# Substitutions in a helical minibinder for a response regulator receiver domain

The site posed a problem of mixed chemistry: a binder had to cover aliphatic and aromatic side chains while accommodating the acidic and basic groups around them, on a surface made of both helices and loops. The target was a response regulator receiver domain-containing protein from Actinomycetes, and the binder was a 72-residue design that met it with two helices.

Target sequence: MCGVIRVLVVDDEPDVRDLIVRWLRRDGHDVLASGSGAGALAAVEQHGMPDVALLDVAMPGMDGITLLTELRRRDPGLAAMFVTALWTPADMNRIRETGADHLAKPFTVTVLGHAVRRLAPGAGQ

Starting binder sequence: SPALEVEALLFYVLQVPTVIRKRLIRRVEASGGELSEEEKRRRIREIRRIFRRIVRRVKRIFERIIRELRAQ

In silico complex, binder last:
Amino acid sequence: MCGVIRVLVVDDEPDVRDLIVRWLRRDGHDVLASGSGAGALAAVEQHGMPDVALLDVAMPGMDGITLLTELRRRDPGLAAMFVTALWTPADMNRIRETGADHLAKPFTVTVLGHAVRRLAPGAGQ
Amino acid sequence: SPALEVEALLFYVLQVPTVIRKRLIRRVEASGGELSEEEKRRRIREIRRIFRRIVRRVKRIFERIIRELRAQ
């Protein structure tokens, strides 16, 4: 049987974040959520590293790209995906430099579920 | 399910005010030296307050629809 995927969701908009969390939990995933980059780092310190990180890009203080850099200090191979409204070409260039995937907002529940399973450790044997 | 479809629609609708809020804040931050840092923070706080009200109203409407669908 497939194990539970641990997903970190970071998005500064509470109602957007809550919907993503609800959908992932409906799929049976273990979800850790935060409204900020700093909050996400604190949550990981307390609860351990996730299998997959879903990171908003444009957030006040620590943006999602900086957050990924900090998370990868602990786990250089952390599977991550930026969840973004495709804000600017400059944002897209920064995302490309990280090597992580991105998923444009808005997306469907089905697309989200597929993306998480593709990123999970051990996927795609 | 009809309720899950309305949730998906809420997710789609919320992107618009969120993107507008983020663009407005970026413009205030990029205004250069014409505004003091304190005045920039005040304007950003005001923008956040306005958009929090908009998002709250949108969410209330959609949650009412979801509640109605689940009662069927």
């Amino acid at each position: 049987m497939c194990g539970v995927i641990r997903v970190l969701v970071v998005d500064d908009e509470p109602d957007v974040r809550d919907l993503i969390v609800r959908w992932l939990r409906r799929d049976g995933h273990d979800v850790l959520a935060s409204g900020s980059g700093a909050g996400a780092l604190a949550a990981v310190e307390q609860h351990g590293m996730p299998d997959v990180a879903l990171l908003d890009v444009a957030m006040p203080g620590m943006d999602g790209i900086t957050l990924l850099t900090e998370l990868r200090r602990r786990d250089p191979g952390l599977a991550a995906m930026f969840v973004t409204a495709l804000w600017t070409p400059a944002d897209m260039n920064r995302i490309r430099e990280t090597g992580a995937d991105h998923l444009a907002k808005p997306f469907t529940v089905t697309v989200l579920g597929h993306a998480v399973r593709r990123l999970a450790p051990g996927a795609g044997q | 399910s009809p309720a899950l479809e309305v949730e998906a629609l809420l997710f789609y609708v919320l992107q618009v005010p969120t993107v507008i809020r983020k663009r407005l804040i970026r413009r205030v931050e990029a205004s250069g030296g014409e505004l003091s840092e304190e005045e920039k923070r005040r304007r950003i706080r005001e923008i956040r307050r306005i958009f929090r009200r908009i998002v709250r109203r949108v969410k209330r409407i959609f949650e009412r629809i979801i509640r109605e669908l689940r009662a069927q």

All structures were predicted, and each effect came from comparing modelled interfaces rather than from measurement. Each variant was built on and compared with the parent, the best design up to that point. Substituted positions always belong to the binder.

## The face around target Leu19 and Trp23

Changing leucine 4 to asparagine gave a better predicted binder. The leucine had only grazed target Trp23, Arg26 and Val109, and the asparagine kept a light touch on Arg26. Elsewhere, binder Lys59 gained a salt bridge to target Asp18. A polar amide may have suited this edge better than a hydrophobic group with little to bury against. The variant became the parent.

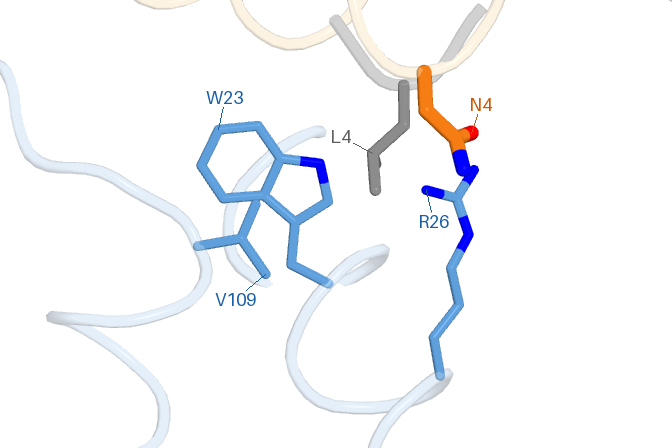
Leucine 4 to asparagine near target Trp23, Arg26 and Val109, with the old side chain gray, the new one orange and target residues blue. Each close-up shows one of several predicted models, with close polar atoms joined by dashes; the text counts only contacts that most of the models share.

Phenylalanine 11 to leucine, valine 19 to isoleucine and glutamate 63 to histidine together left predicted binding about the same. Leu11 kept target Leu19 and Ile20 and reached Val109, but gave up the ring's contacts with Val16, Trp23 and Lys105 to Phe107. Ile19 added target Lys105 and Pro106, while His63 lost a salt bridge to target Arg22. Gains and losses may have cancelled, and the parent was kept.

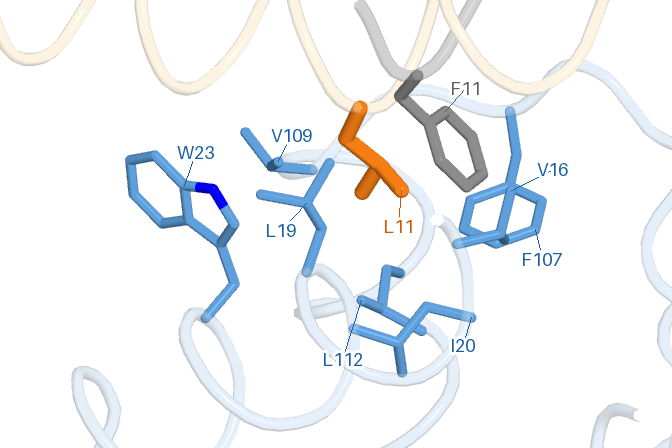
Phenylalanine 11 to leucine among target Val16, Leu19, Ile20, Trp23, Phe107 and Val109.

A variant combining glutamate 7 to aspartate, leucine 10 to valine and arginine 21 to histidine was predicted to bind worse and was dropped. Asp7 still paired with target Arg22 and Arg26, but neither it nor Val10 reached target Leu19. His21 lay against target Glu13 without the arginine's salt bridges to Asp12 and Glu13. Shorter side chains probably cost both hydrophobic cover and charge pairing.

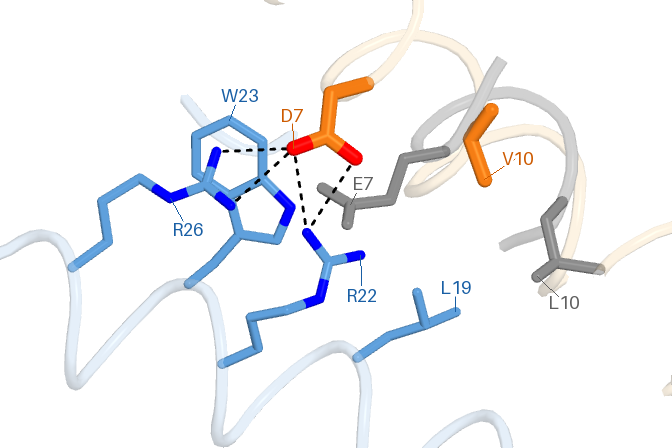
Glutamate 7 to aspartate and leucine 10 to valine beside target Leu19, Arg22, Trp23 and Arg26.

Glutamate 38 to alanine was computed to be neutral and was not retained. Neither side chain at this helix 2 position made lasting contact with the target.

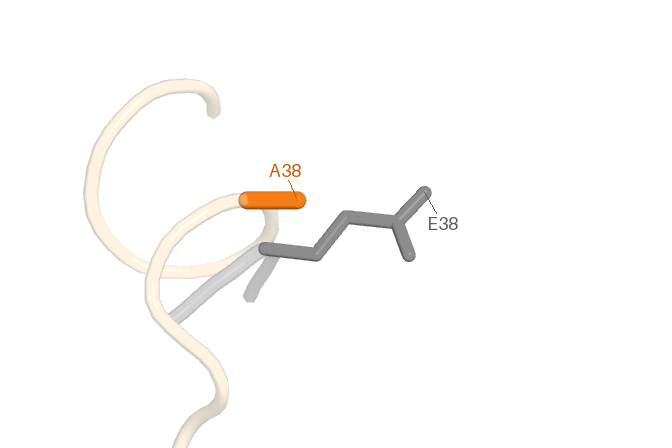
Glutamate 38 to alanine, with no target residue near enough to be drawn.

Pairing phenylalanine 11 to leucine with lysine 59 to arginine was computed to be favorable. Leu11 again settled against target Leu19, Ile20 and Val109, while binder Ala8 gained target Trp23 and Val109, and binder Tyr12 gained target Thr108. Arg59 preserved the salt bridges to target Asp15 and Asp18, though it came near the similarly charged Arg22. The smaller residue at 11 may have let helix 1 seat more closely, but neither substitution was tested alone. Both were carried forward.

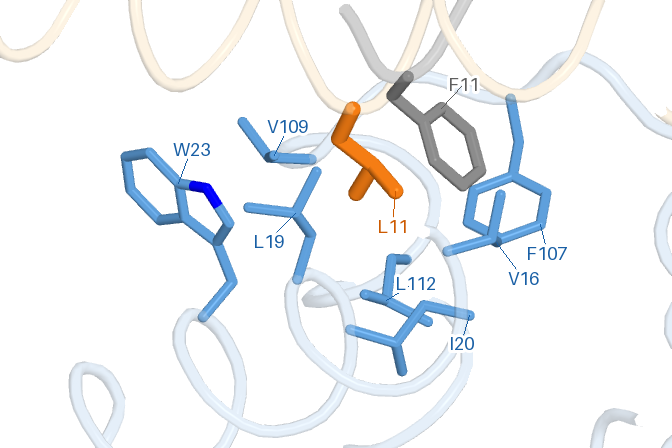
Phenylalanine 11 to leucine, shown with target Leu19, Ile20, Trp23 and Val109.

## The acidic rim and neighboring loops

Asparagine 4 to alanine, glutamate 34 to alanine and arginine 59 to lysine made a poorer predicted binder, which was discarded. Ala4 lost a faint contact with target Arg26, and loop position 34 stayed clear of the target. Lys59 bridged to target Asp15 but no longer to Asp18, and binder Arg48 lost its pairing with target Asp12. Weaker polar contacts were a possible cause, though no single substitution could be blamed.

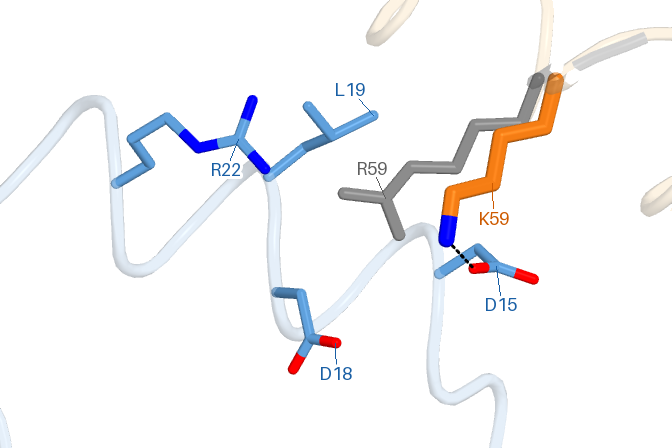
Arginine 59 to lysine near target Asp15, Asp18, Leu19 and Arg22.

With threonine 18 to valine and isoleucine 50 to threonine, the prediction was essentially unchanged, so the parent stayed. Valine, similar in shape to threonine, rested against target Glu13 just as before, suggesting that the hydroxyl was dispensable. Position 50 remained off the interface, and a new contact between binder Lys22 and target Leu86 brought no evident benefit.

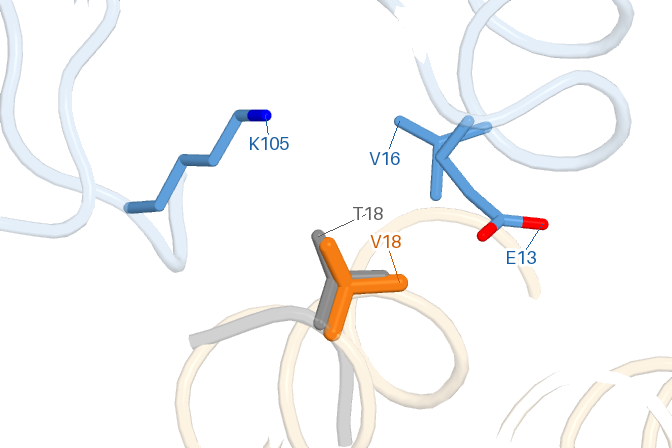
Threonine 18 to valine beside target Glu13, Val16 and Lys105.

Lysine 22 to methionine plus glutamate 63 to methionine also had no clear computed effect and was not adopted. Lys22 had formed salt bridges with target Asp12 and Asp56 and a hydrogen bond to the Ala58 backbone, while sitting near the positive Lys105. Met22 instead nestled against target Ala58, Ala85 and Leu86, and Met63 lost only a marginal contact with target Arg22. Nonpolar contact and relief of repulsion may have offset the lost polar bonds.

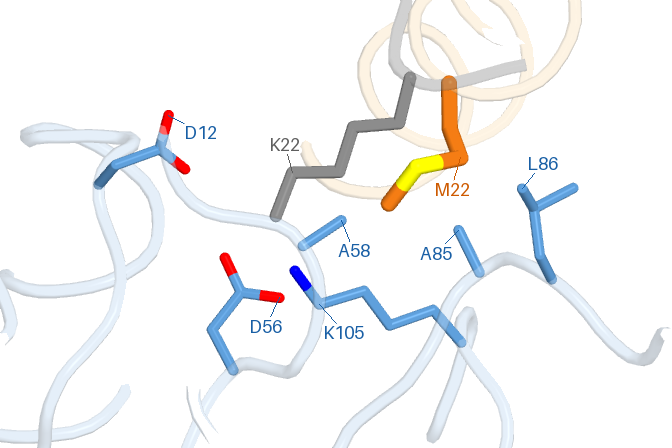
Lysine 22 to methionine among target Asp12, Asp56, Ala58, Ala85, Leu86 and Lys105.

The variant carrying alanine 8 to arginine, leucine 10 to phenylalanine and arginine 26 to tryptophan was predicted to bind about as well as the parent, which it did not replace. Arg8 kept target Trp23 and Val109 and hydrogen-bonded to Thr110, and Phe10 still covered target Leu19. Trp26 exchanged a salt bridge with target Asp91 for contacts with Leu86 and Thr88. The bulkier groups apparently fitted, but salt bridges to target Asp12 and Asp18 were also lost.

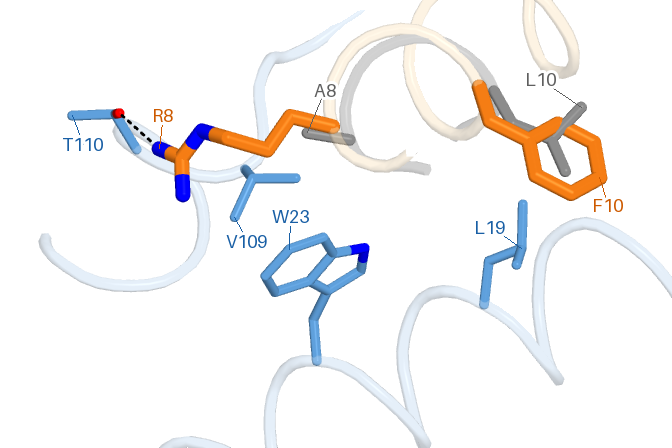
Alanine 8 to arginine and leucine 10 to phenylalanine with target Leu19, Trp23, Val109 and Thr110.

Arginine 21 to lysine, glutamate 46 to arginine and arginine 59 to lysine were jointly neutral in the model and were set aside. Lys21 and Lys59 held target Glu13 and Asp15, respectively, but let go of Asp12 and Asp18. Position 46 made no contact, and binder Val16 gained target Pro106. Binder Arg48 again lost target Asp12, so these outer salt bridges seemed expendable.

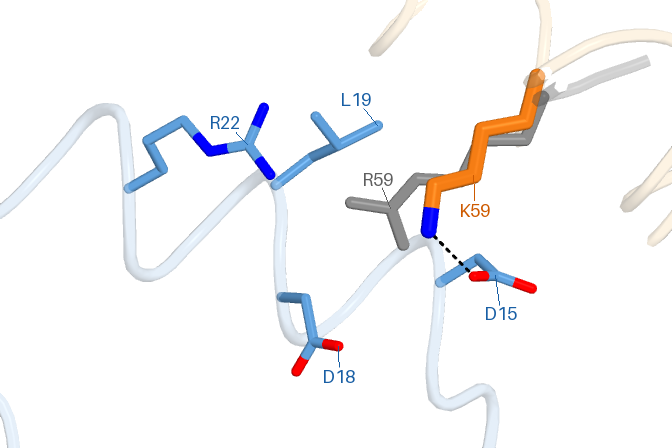
Arginine 59 to lysine, shown with target Asp15, Asp18 and Arg22.

Combining lysine 22 to histidine, valine 55 to arginine and arginine 59 to tyrosine was computed to be unfavorable, and the parent was retained. His22 touched target Ala85 and Leu86 but lacked the lysine's polar bonds. Arg55 left target Asp15 for a salt bridge with Glu13, and Tyr59 lay against Asp15 without pairing with it or Asp18. Removing positive charge from two acidic spots may have outweighed the new bridge.

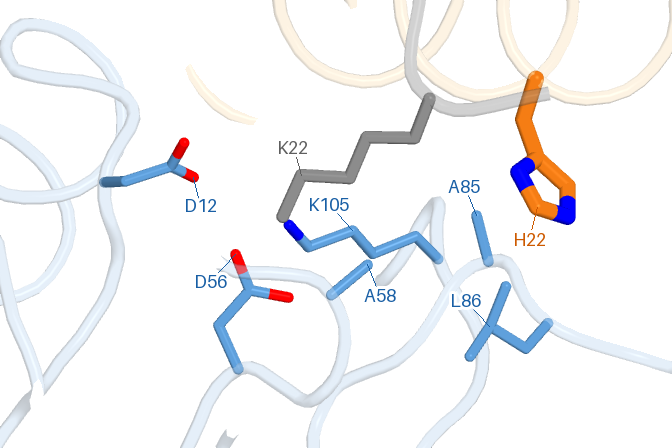
Lysine 22 to histidine near target Asp12, Asp56, Ala85 and Leu86.

## Helix 1 and the loops around target Ala85 and Pro106

Leucine 11 to serine, tyrosine 12 to arginine and valine 19 to methionine produced a far poorer predicted binder that was not kept. Ser11 hydrogen-bonded to the backbone of target Val109 but no longer covered Leu19 and Ile20. Arg12 retained the tyrosine's contacts with target Pro106, Phe107 and Thr108, and Met19 added Pro106 to target Ala85 and Lys105. Uncovering the hydrophobic center was the likeliest cause, although it was not isolated.

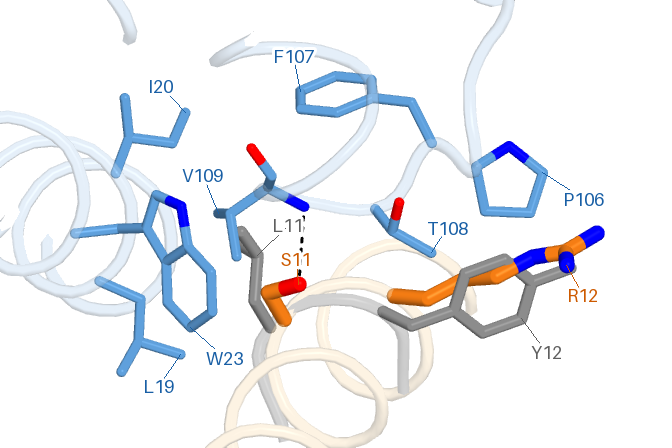
Leucine 11 to serine and tyrosine 12 to arginine against target Leu19, Ile20 and Pro106 to Val109.

Alanine 8 to asparagine with valine 19 to glutamate made little difference to predicted binding, and the parent stood. Asn8 kept target Val109 but lost Trp23. Glu19 preserved contact with target Ala85 and Lys105 and formed a salt bridge to the latter, a gain perhaps cancelled by its proximity to the negative Asp56.

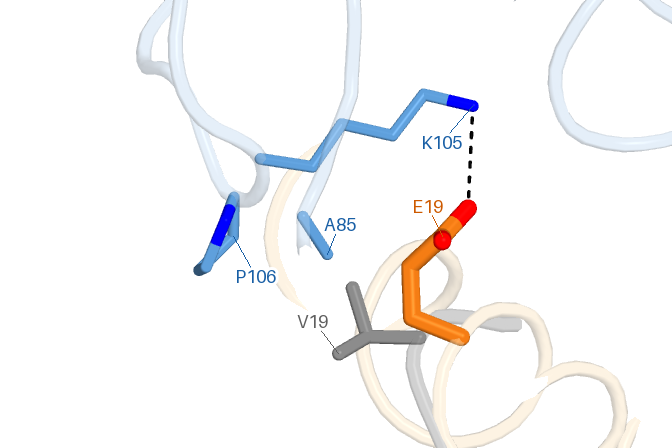
Valine 19 to glutamate beside target Ala85, Lys105 and Pro106.

The combination of lysine 22 to arginine, arginine 26 to tyrosine and valine 55 to arginine was predicted to bind worse and was rejected. Arg22 lay against target Leu86 and Trp87, away from Asp12 and Asp56. Tyr26 traded the bridge to target Asp91 for contacts with Trp87 and Thr88, and Arg55 again moved from target Asp15 to Glu13. Binder Val18's predecessor aside, helix 1 may have been eased away from the loops, since binder Val19 also lost target Ala85.

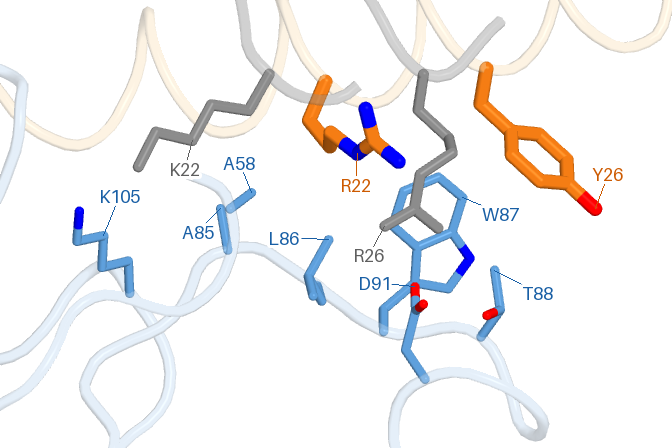
Lysine 22 to arginine and arginine 26 to tyrosine near target Leu86, Trp87, Thr88 and Asp91.

Proline 17 to leucine, threonine 18 to valine and arginine 59 to lysine yielded a better predicted binder. Position 17 had no lasting target contact before or after, Val18 stayed against target Glu13, and Lys59 bridged only to target Asp15. Binder Asn4 gained firmer contact with target Trp23 and Arg26, and binder Glu7 regained target Leu19, although several other contacts lapsed. Proline lacks a backbone amide hydrogen, so its removal may have regularized helix 1. The other two substitutions had appeared before without improvement, which supported this inference but did not prove it. All three entered the parent.

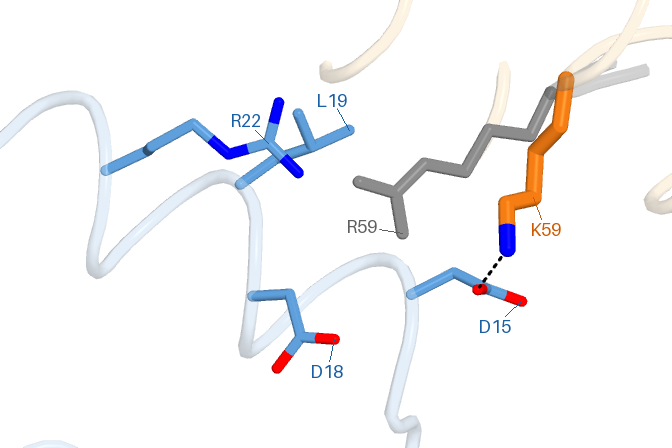
Arginine 59 to lysine alongside target Asp15, Asp18, Leu19 and Arg22.

## The flanks of the central face

Lysine 22 to arginine, made alone, left the prediction level with the new parent and was not carried forward. Here the lysine only brushed target Glu13, Ala58, Ala85 and Leu86, so there were no salt bridges to lose. The arginine leaned on Leu86.

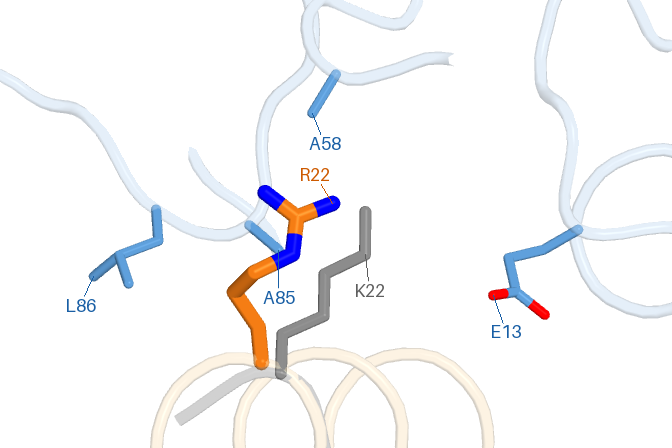
Lysine 22 to arginine near target Glu13, Ala58, Ala85 and Leu86.

Alanine 8 to proline together with valine 19 to alanine was computed to be strongly unfavorable, leaving the parent in place. Pro8 still touched target Trp23 and Val109, but neighboring binder Asn4 lost those contacts it had made with target Trp23 and Arg26, and binder Glu7 lost target Leu19, consistent with a distorted helix. Ala19 no longer reached target Ala85 or Lys105. Either substitution could have contributed.

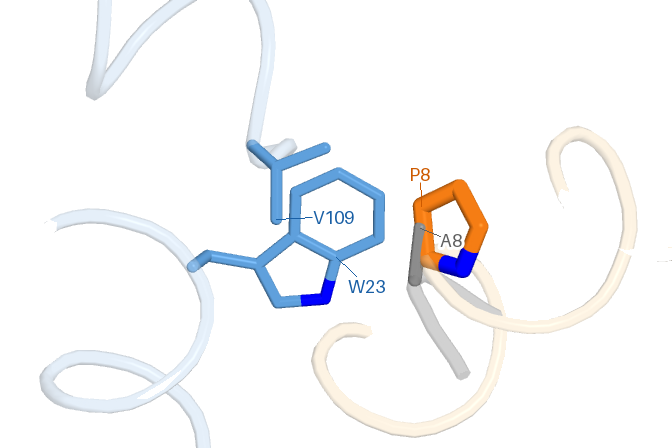
Alanine 8 to proline beside target Trp23 and Val109.

Valine 55 to arginine alone caused no clear change in predicted binding and was not adopted. A glancing contact with target Asp15 became a salt bridge, perhaps redundant because binder Lys59 already paired with that carboxylate.

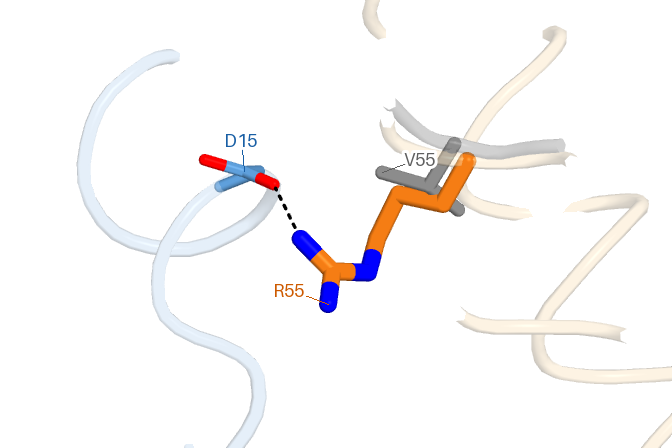
Valine 55 to arginine next to target Asp15.

## The interface as a whole

The best design carried leucine 4 to asparagine, phenylalanine 11 to leucine, proline 17 to leucine and threonine 18 to valine, with position 59 back at lysine. It was predicted to bind far better than the starting design, and its interface was modelled with confidence.

Final binder sequence: SPANEVEALLLYVLQVLVVIRKRLIRRVEASGGELSEEEKRRRIREIRRIFRRIVRRVKRIFERIIRELRAQ

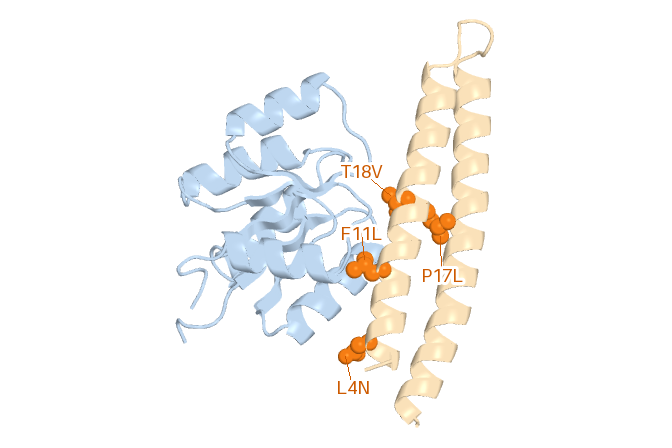
The final complex, with the target pale blue, the binder pale orange and side chains that differ from the start as orange spheres.

Although most substitutions were tested in groups, the predictions favored a proline-free stretch of helix 1 laid across the hydrophobic center. Binder Leu11 covered target Val16, Leu19 and Ile20, supported by a leucine-sized or larger hydrophobe at binder position 10. Binder Ala8 met target Trp23 and Val109, while binder Tyr12, Gln15 and Val16 lined the loop around target Pro106, with Gln15 hydrogen-bonded to the Phe107 backbone. Binder position 19 appeared to need at least valine's reach toward target Ala85 and Lys105.

At the rim, the predictions favored asparagine at binder position 4 and glutamate at 7 facing target Arg26 and, for the glutamate, Arg22. They also favored arginine or lysine at binder positions 21 and 59, opposite target Glu13 and Asp15. Additional salt bridges and substitutions away from the interface generally brought no computed gain. The features to avoid were those found in poorer predicted binders: serine at binder position 11, proline at 8, alanine at 19, shortened side chains at 7 and 10, and loss of positive charge at 21 or 59.